The target is a putative nuclease from Geotalea, or possibly one domain of it.

Target sequence: MTFFNNLSEVIQNMRHFLKKVCLCLLAICAASPAPAKEPVLEGIVSDVFSGDTVAVTIPSGEKIKIHLYGIDSPKKEKRDAQTGMLKRPGQLFGEEAFQALKGKLQNQKVKVEIIGNEGRSEKQMGIIRLDKRNIGLEMVREGLAWAHQSRSKGILATEYGKAEEQARGERRGLWKQDNPQPPWEFIKLWKMKEALLIGSLQPGKRYESPSAAAAA

The binder is a 65-residue minibinder with three helices, starting from this sequence: MLSEEEFEEKYLKKMQEMLEARKKGGMRSKEERRKFMNSEEFLKFFYKMAREYREAEKEKKKKKK

The two are predicted to dock like this:
Amino acid sequence: MTFFNNLSEVIQNMRHFLKKVCLCLLAICAASPAPAKEPVLEGIVSDVFSGDTVAVTIPSGEKIKIHLYGIDSPKKEKRDAQTGMLKRPGQLFGEEAFQALKGKLQNQKVKVEIIGNEGRSEKQMGIIRLDKRNIGLEMVREGLAWAHQSRSKGILATEYGKAEEQARGERRGLWKQDNPQPPWEFIKLWKMKEALLIGSLQPGKRYESPSAAAAA
Amino acid sequence: MLSEEEFEEKYLKKMQEMLEARKKGGMRSKEERRKFMNSEEFLKFFYKMAREYREAEKEKKKKKK
Repeated sequence: MTFFNNLSEVIQNMRHFLKKVCLCLLAICAASPAPAKEPVLEGIVSDVFSGDTVAVTIPSGEKIKIHLYGIDSPKKEKRDAQTGMLKRPGQLFGEEAFQALKGKLQNQKVKVEIIGNEGRSEKQMGIIRLDKRNIGLEMVREGLAWAHQSRSKGILATEYGKAEEQARGERRGLWKQDNPQPPWEFIKLWKMKEALLIGSLQPGKRYESPSAAAAA
Repeated sequence: MLSEEEFEEKYLKKMQEMLEARKKGGMRSKEERRKFMNSEEFLKFFYKMAREYREAEKEKKKKKK
């Protein structure tokens, strides 16, 4: 009795110890050089959700939700498919941006360079290329998306910024508006109503914005 | 011009006032409040406030020139 119990415990302790040693070695390696870029994925754009978000189905059959890196398009209206109730209002040019991205990418084979996660969401951020074309850059150049310069760096950030500057100067797409509202501002204001429905924010409280309330 | 926090507080106060005014009309459940926030009246309010917020942000940039 005691002999077999002791042997089983020794084996389990050895397995547990080896797992800890492996984790320590991984932590040491992770503290060395900066992580390498994620690989380029290939797949077919199976769904387009907006002017900046798609699903890519890779050969395994897995669907990966991709937000186009460095850009934000005007918001497309969302409704519940069953009830027709509005989930989110749309911005001017949101439908146009959606239709343009759908026309470019729906059912197309693409390469996706994964840049990282979009916070806690299931969405990945990625650069989507159709052949040699950077599709996110095209959306910005055509005035169908904003360049999100605070999140972009290096040569890509410069290209996206110049494309937006050109689109603004030529009054392309959304830049035909005199004072277009950024999508992140629009969404912030829309989400403030949810705080009142949930009771998370009250007038006069220190956490006056949805961003601050979400962070808490 | 109002600060970001002052504008957001004013906006929340106006939304709360709209909800309180609707309580007399029987809007007491979470579902009834959600239905109101899908109404044409609420959407007009939302778009108006979003435009005003954007105009306030434009004026702040002119002041910082």

The site centres on a helical stretch of the target, E185 to L197, where hydrophobic and charged side chains mingle, and includes loops around P89, Q181 and P203. Every target residue discussed here is numbered 85 or higher, so lower numbers belong to the binder.

All the structures and outcomes that follow are computed predictions, untested by experiment. Each step mutates the template, meaning the best design so far.

## Step 1: L12→W and M37→W

Problem: Binder L12 rests against target M192 and L196, and binder M37 against K193 and L197. Is making both tryptophan predicted to raise, lower or preserve binding?

Solution: It should preserve it, and the template stays. W12 keeps L196 and trades M192 for A195, Y207, P210 and A213, while W37 keeps methionine's partners. A wider reach need not help, though the two mutations could mask each other.

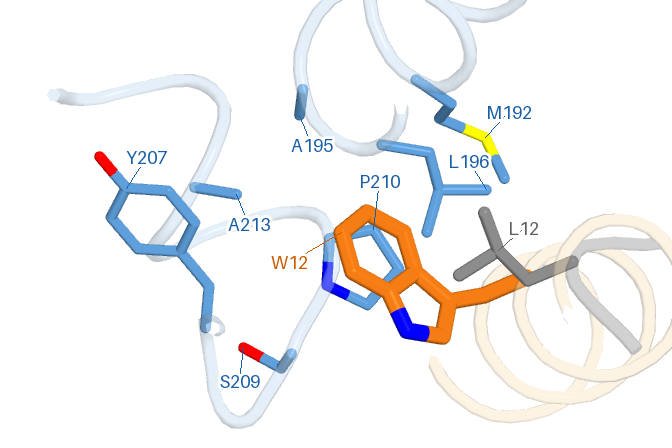
L12→W, with the old side chain gray, the new one orange and target residues, including M192, L196 and Y207, blue. Each close-up shows one of several predicted models, with close polar atoms joined by dashes; the discussion ignores those that don't recur across predictions.

## Step 2: E5→K

Problem: Binder E5, in helix 1, has no lasting contact with the target. Could E5→K weaken the interaction?

Solution: Unlikely; predicted binding stays similar, and E5 is kept. The lysine reaches target A212, but this position seems too peripheral for its charge to matter.

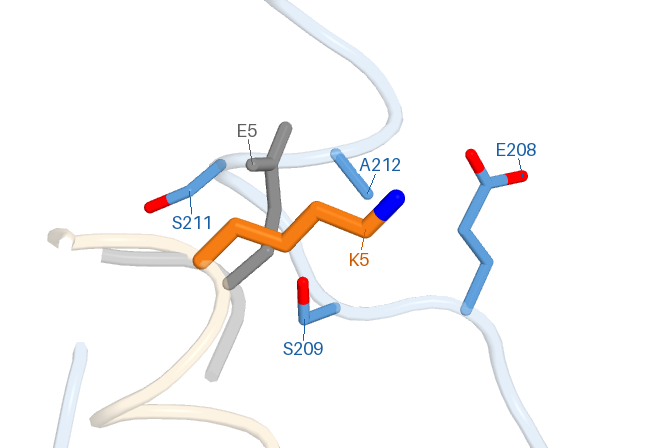
E5→K with target E208, S209, S211 and A212.

## Step 3: R54→M

Problem: In helix 3, binder R54 forms a salt bridge with target E185, hydrogen-bonds to N179 and the P180 backbone, and lies against Q181 and P182. Which word fits the predicted binding of R54→M: stronger or weaker?

Solution: Weaker, by a long way, so R54 stays. The variant cannot be placed reliably on the target. Methionine lacks arginine's hydrogen-bond donors and charge, so a polar anchor is probably lost.

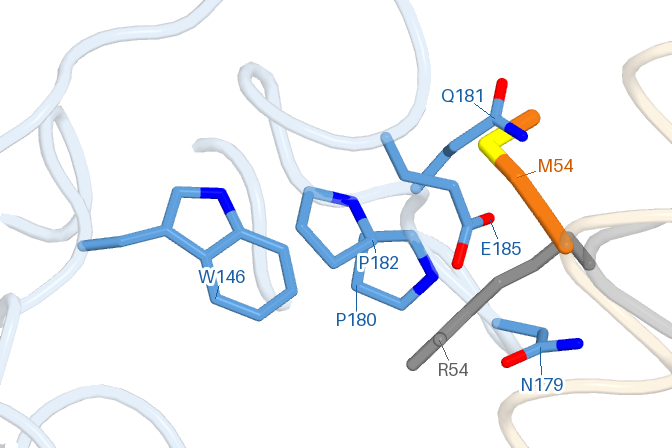
R54→M, laid onto the earlier design's pose, with target N179, P180, Q181 and E185.

## Step 4: M37→F and A50→V

Problem: Binder M37, in helix 2, touches target K193 and L197, while A50, in helix 3, hydrogen-bonds through its backbone to Q181. Does the variant with M37→F and A50→V lose affinity?

Solution: No, it gains predicted affinity and becomes the template. F37 adds target L196. V50 nestles against Q181, F186 and L189 in place of the backbone bond, and binder R33 now meets L197. Fuller hydrophobic packing is the likely reason, but this step cannot divide the credit between the mutations.

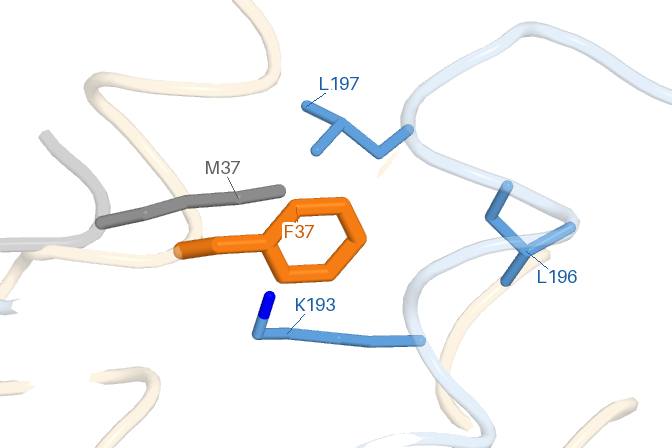
M37→F with target K193, L196 and L197.

## Step 5: E8→M

Problem: Binder E8, in helix 1, makes a salt bridge with target K188 and touches M192. Would you expect E8→M to bind more tightly or more loosely than the template?

Solution: Neither; it is predicted to bind about as well, and E8 remains. M8 lies against K188, L189 and M192, so nonpolar contact may make up for the lost salt bridge.

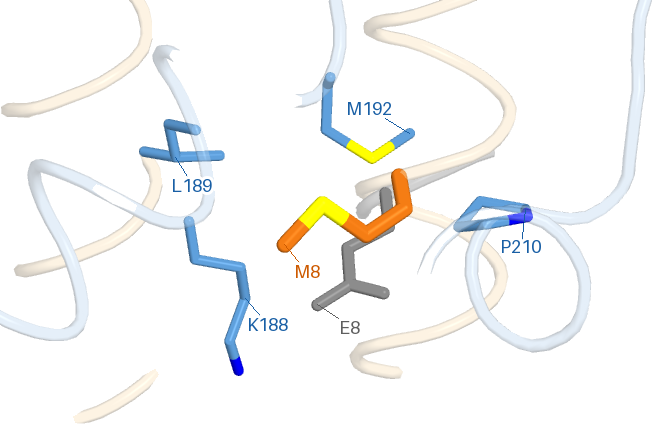
E8→M with target K188, L189 and M192.

## Step 6: F37→L

Problem: Binder F37 covers target K193, L196 and L197. In which direction, if any, does F37→L move binding?

Solution: Downward: predicted binding deteriorates, and F37 stays. Leucine misses L196, the binder shifts, and its N38 lets go of target L86. With V50 still present, this isolates a contribution from F37, whose ring probably spans the patch better than leucine does.

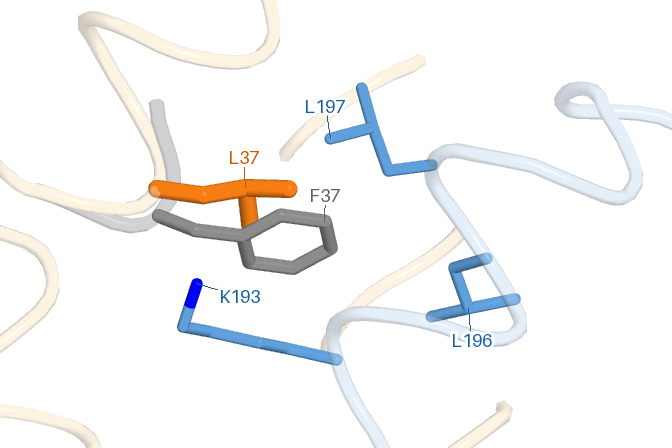
F37→L with target K193, L196 and L197.

## Step 7: F42→Y

Problem: In the template, F42 of helix 3 sits against target W190 and K193. Does F42→Y raise, lower or preserve binding?

Solution: It preserves predicted binding, and the template is unchanged. Y42 has the same partners, suggesting that the ring does the work and the hydroxyl is simply tolerated.

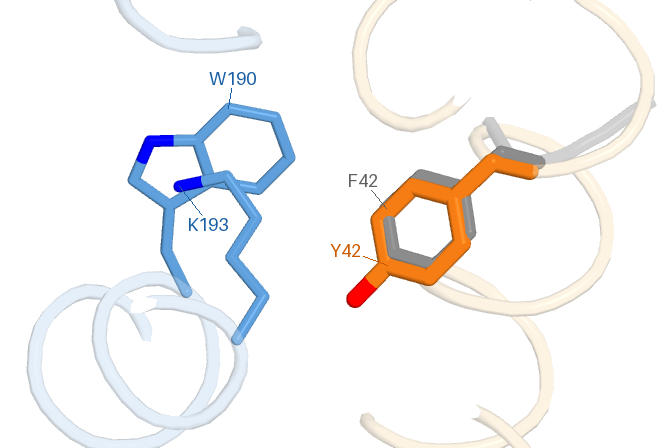
F42→Y with target W190 and K193.

## Step 8: F37→E

Problem: Binder F37 touches the positively charged target K193 as well as L196 and L197. Could F37→E weaken the interaction?

Solution: Yes, it is predicted to, so F37 is retained. In a shifted pose, E37 forms a salt bridge with K193 and touches W190, but leaves both leucines and sits near the negative E194. The new charge pair apparently cannot repay the lost packing and possible repulsion.

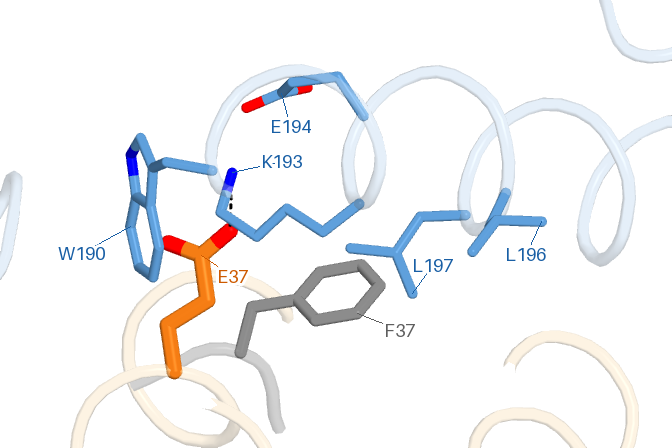
F37→E with target W190, K193, E194, L196 and L197.

## Step 9: F42→T

Problem: F42→T puts a small polar side chain where the binder's ring meets target W190 and K193. Pick the word for its binding: stronger or weaker?

Solution: Much weaker in the prediction, and F42 stays. T42 only grazes K193, and binder M15 loses target M192. Since tyrosine serves here and threonine does not, the position probably needs the bulk of a ring.

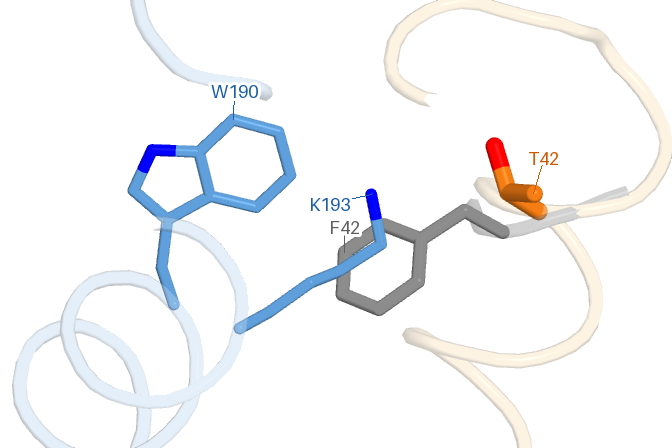
F42→T with target W190 and K193.

## Step 10: Y11→V and R28→Y

Problem: Binder Y11, in helix 1, leans on target L189 and M192 and hydrogen-bonds to the L189 backbone. R28, in a loop, has no regular target partner. Do Y11→V and R28→Y together cost affinity?

Solution: Yes, predicted affinity is lost, and neither is kept. The binder repositions, with V11 against L197, Y28 still unengaged, and the salt bridges from E4 and E8 to target K188 broken. Losing Y11 is the more plausible cause, although neither mutation is tried alone.

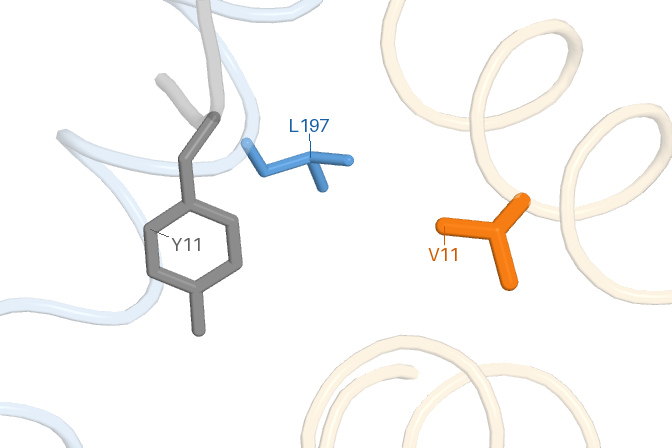
Y11→V with target L197, the old binder laid onto the new pose.

## Step 11: Y53→E

Problem: Binder Y53, in helix 3, lies across target E185 and L189 and hydrogen-bonds to K188. Which way, if at all, does Y53→E move binding?

Solution: Steeply downward, by prediction, so Y53 remains. E53 finds no lasting partner, and the binder shifts, parting N38 from target L86. Glutamate probably offers too little surface to L189, and its charge may be unwelcome near E185.

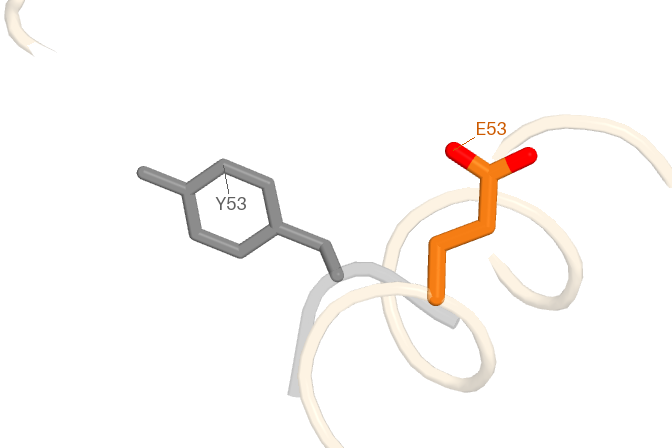
Y53→E, the old binder laid onto the new pose, with no target residue near enough to draw.

## Step 12: F46→W

Problem: Binder F46, in helix 3, sits among target P89, F186, L189 and W190. Can you say whether F46→W binds more tightly or more loosely than the template?

Solution: It is predicted to bind far more loosely, and F46 stays. W46 keeps L189 and W190 but loses P89 and F186. The larger ring seems unable to seat itself in this hydrophobic pocket.

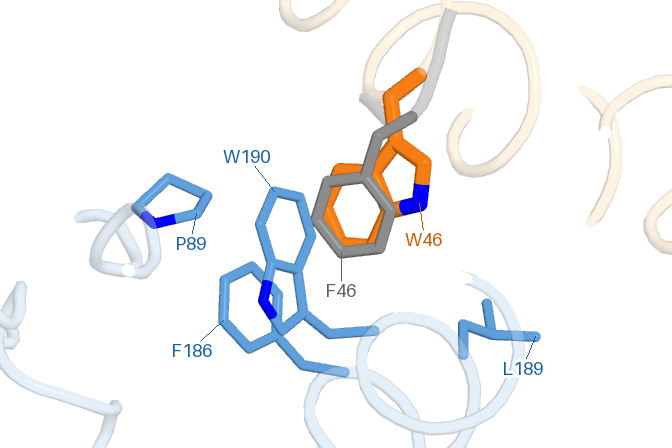
F46→W with target P89, F186, L189 and W190.

## Step 13: K30→I

Problem: Binder K30, in helix 2, just brushes target L197 and I198. Does K30→I raise, lower or preserve binding?

Solution: Computed binding is preserved, and K30 is kept. I30 settles on L197 and the pose shifts, giving binder R34 a salt bridge to E194 while M15 loses M192 and F42 loses W190. The gains and losses may cancel.

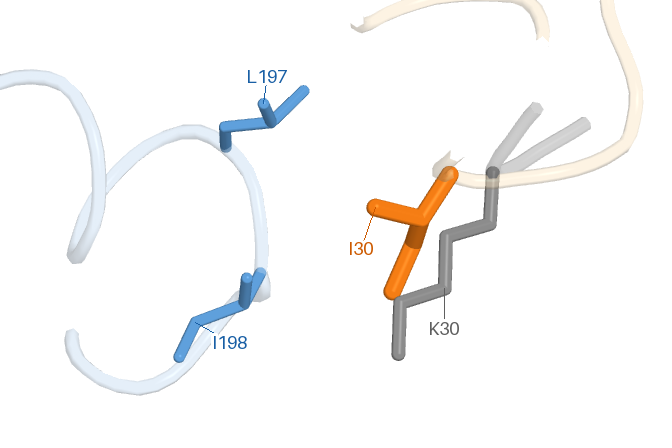
K30→I with target L197 and I198, the old binder laid onto the new pose.

## Step 14: F37→D

Problem: F37→D puts a short acidic side chain where the binder meets target K193, L196 and L197. Could it weaken the interaction?

Solution: Yes, the predicted weakening is large, and F37 stays. D37 pairs with K193 and touches W190, but neither leucine. The binder moves, and its E4 and E8 lose target K188. Aspartate has even less nonpolar surface than glutamate, which may explain the heavier penalty.

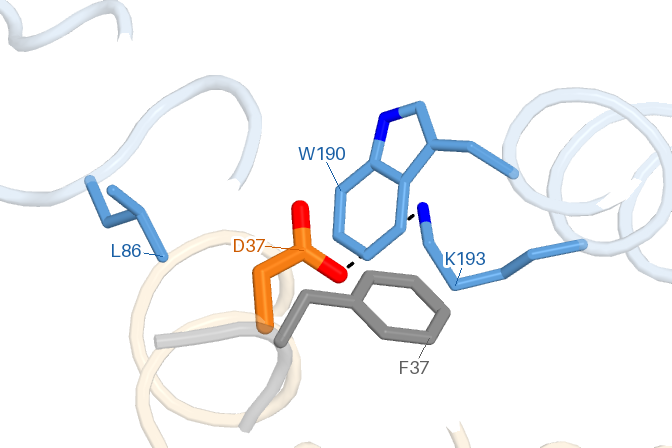
F37→D with target L86, W190 and K193, the old binder laid onto the new pose.

## Step 15: Y47→Q and Y53→N

Problem: In helix 3, binder Y47 contacts target P89 and F186 and hydrogen-bonds to the G90 backbone, while Y53 engages E185, K188 and L189. With Y47→Q and Y53→N, is binding stronger or weaker?

Solution: Far weaker, as modelled, so both tyrosines stay. Neither amide holds on to the target, and the pose changes. Hydrogen-bonding groups seem a poor substitute for these rings, though the share of each mutation is unknown.

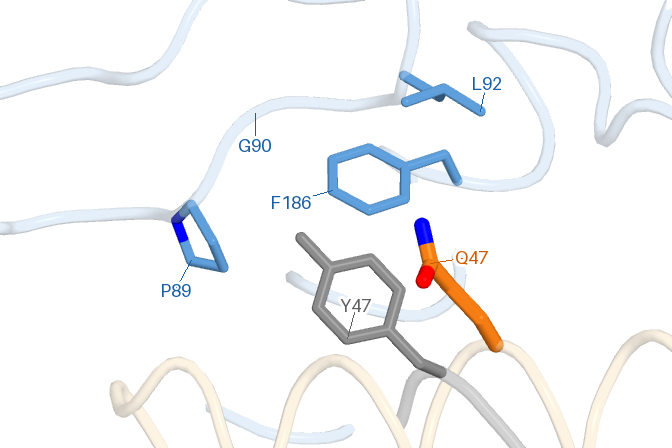
Y47→Q with target P89, G90, L92 and F186.

## Step 16: F46→Y

Problem: F46→Y adds a hydroxyl to the binder ring lodged among target P89, F186, L189 and W190. Does this variant lose affinity?

Solution: Yes, predicted affinity falls sharply, and F46 is retained. No dependable arrangement of the complex emerges, so there are no contacts to read. Plausibly the pocket has neither room nor a hydrogen-bond partner for the hydroxyl.

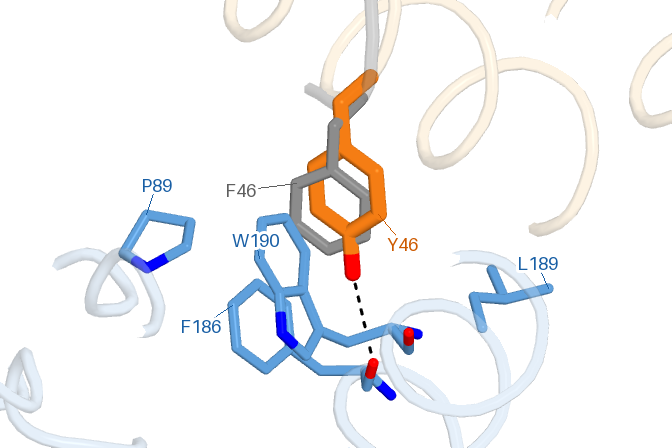
F46→Y with target P89, F186, L189 and W190.

## Step 17: R54→H

Problem: Binder R54 holds the target loop from N179 to P182 and forms a salt bridge with E185. What is the direction of any change in binding with R54→H?

Solution: Upward: predicted binding improves, and this becomes the template. H54 keeps the hydrogen bonds to N179 and the P180 backbone, still lies against Q181 and P182, and now both hydrogen-bonds to and rests on E185. Binder K58 gains a hydrogen bond to N179. Taken with the methionine result, this suggests that hydrogen bonding matters more than a salt bridge here, and a compact ring may supply it with less flexibility to give up.

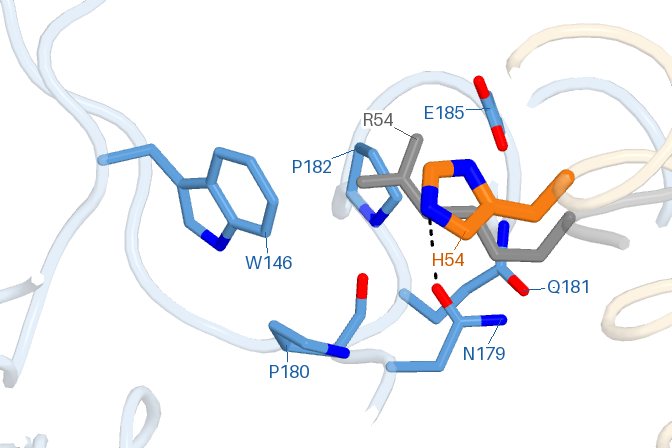
R54→H with target N179, P180, Q181, P182 and E185.

## Step 18: Y53→F and A56→V

Problem: Binder Y53 rests on target E185 and L189 and hydrogen-bonds to K188, while A56, in the same helix, has no stable target contact. Would you expect Y53→F with A56→V to bind more tightly or more loosely?

Solution: Neither; modelled binding is about equal, and the template stands. F53 touches E185, K188 and L189 without the hydrogen bond, and V56 stays unengaged. The ring at 53 appears to matter more than its hydroxyl.

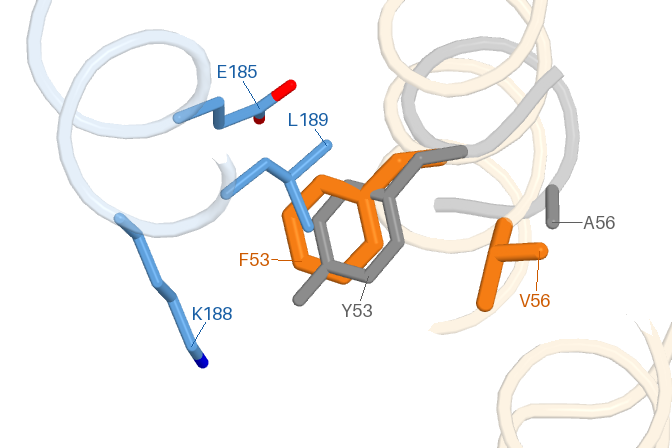
Y53→F and A56→V with target E185, K188 and L189.

## What the target wants

The best design is the one from step 17. It carries M37→F, A50→V and R54→H, and is predicted to bind far better than the starting design.

Final sequence: MLSEEEFEEKYLKKMQEMLEARKKGGMRSKEERRKFFNSEEFLKFFYKMVREYHEAEKEKKKKKK

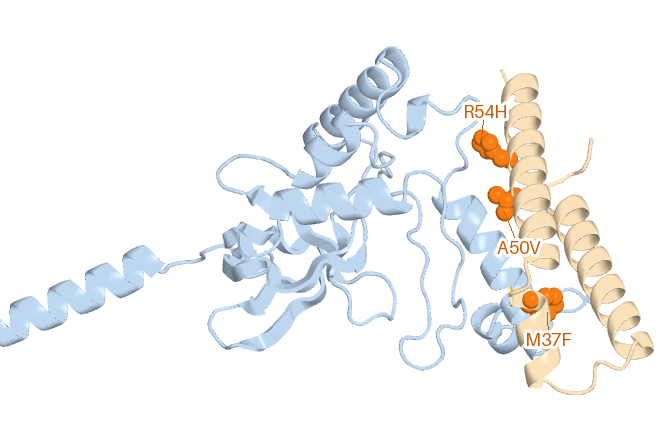
The final complex, target pale blue and binder pale orange, with the changed side chains F37, V50 and H54 as orange spheres.

The predictions favor an interface built on the binder's helix 3. They call for phenylalanine at 46, in the pocket of target P89, F186, L189 and W190, and an aromatic ring at 42 and 53, where either phenylalanine or tyrosine appears to serve. At 54 they favor a side chain that hydrogen-bonds to target N179, P180 and E185, with histidine the best of those tried. They also favor phenylalanine at 37 in helix 2, beside target K193 and L197, together with valine at 50. Binder V50, Y11 and Y47 all look worth keeping, though each was changed only alongside another residue.

The predictions argue against acids at 37 or 53, leucine at 37, threonine at 42, methionine at 54, and a larger or hydroxyl-bearing ring at 46. New contacts from positions 5, 8, 12 and 30 bring no clear predicted gain, so this target seems to reward a close fit at the core more than extra contact around the edge.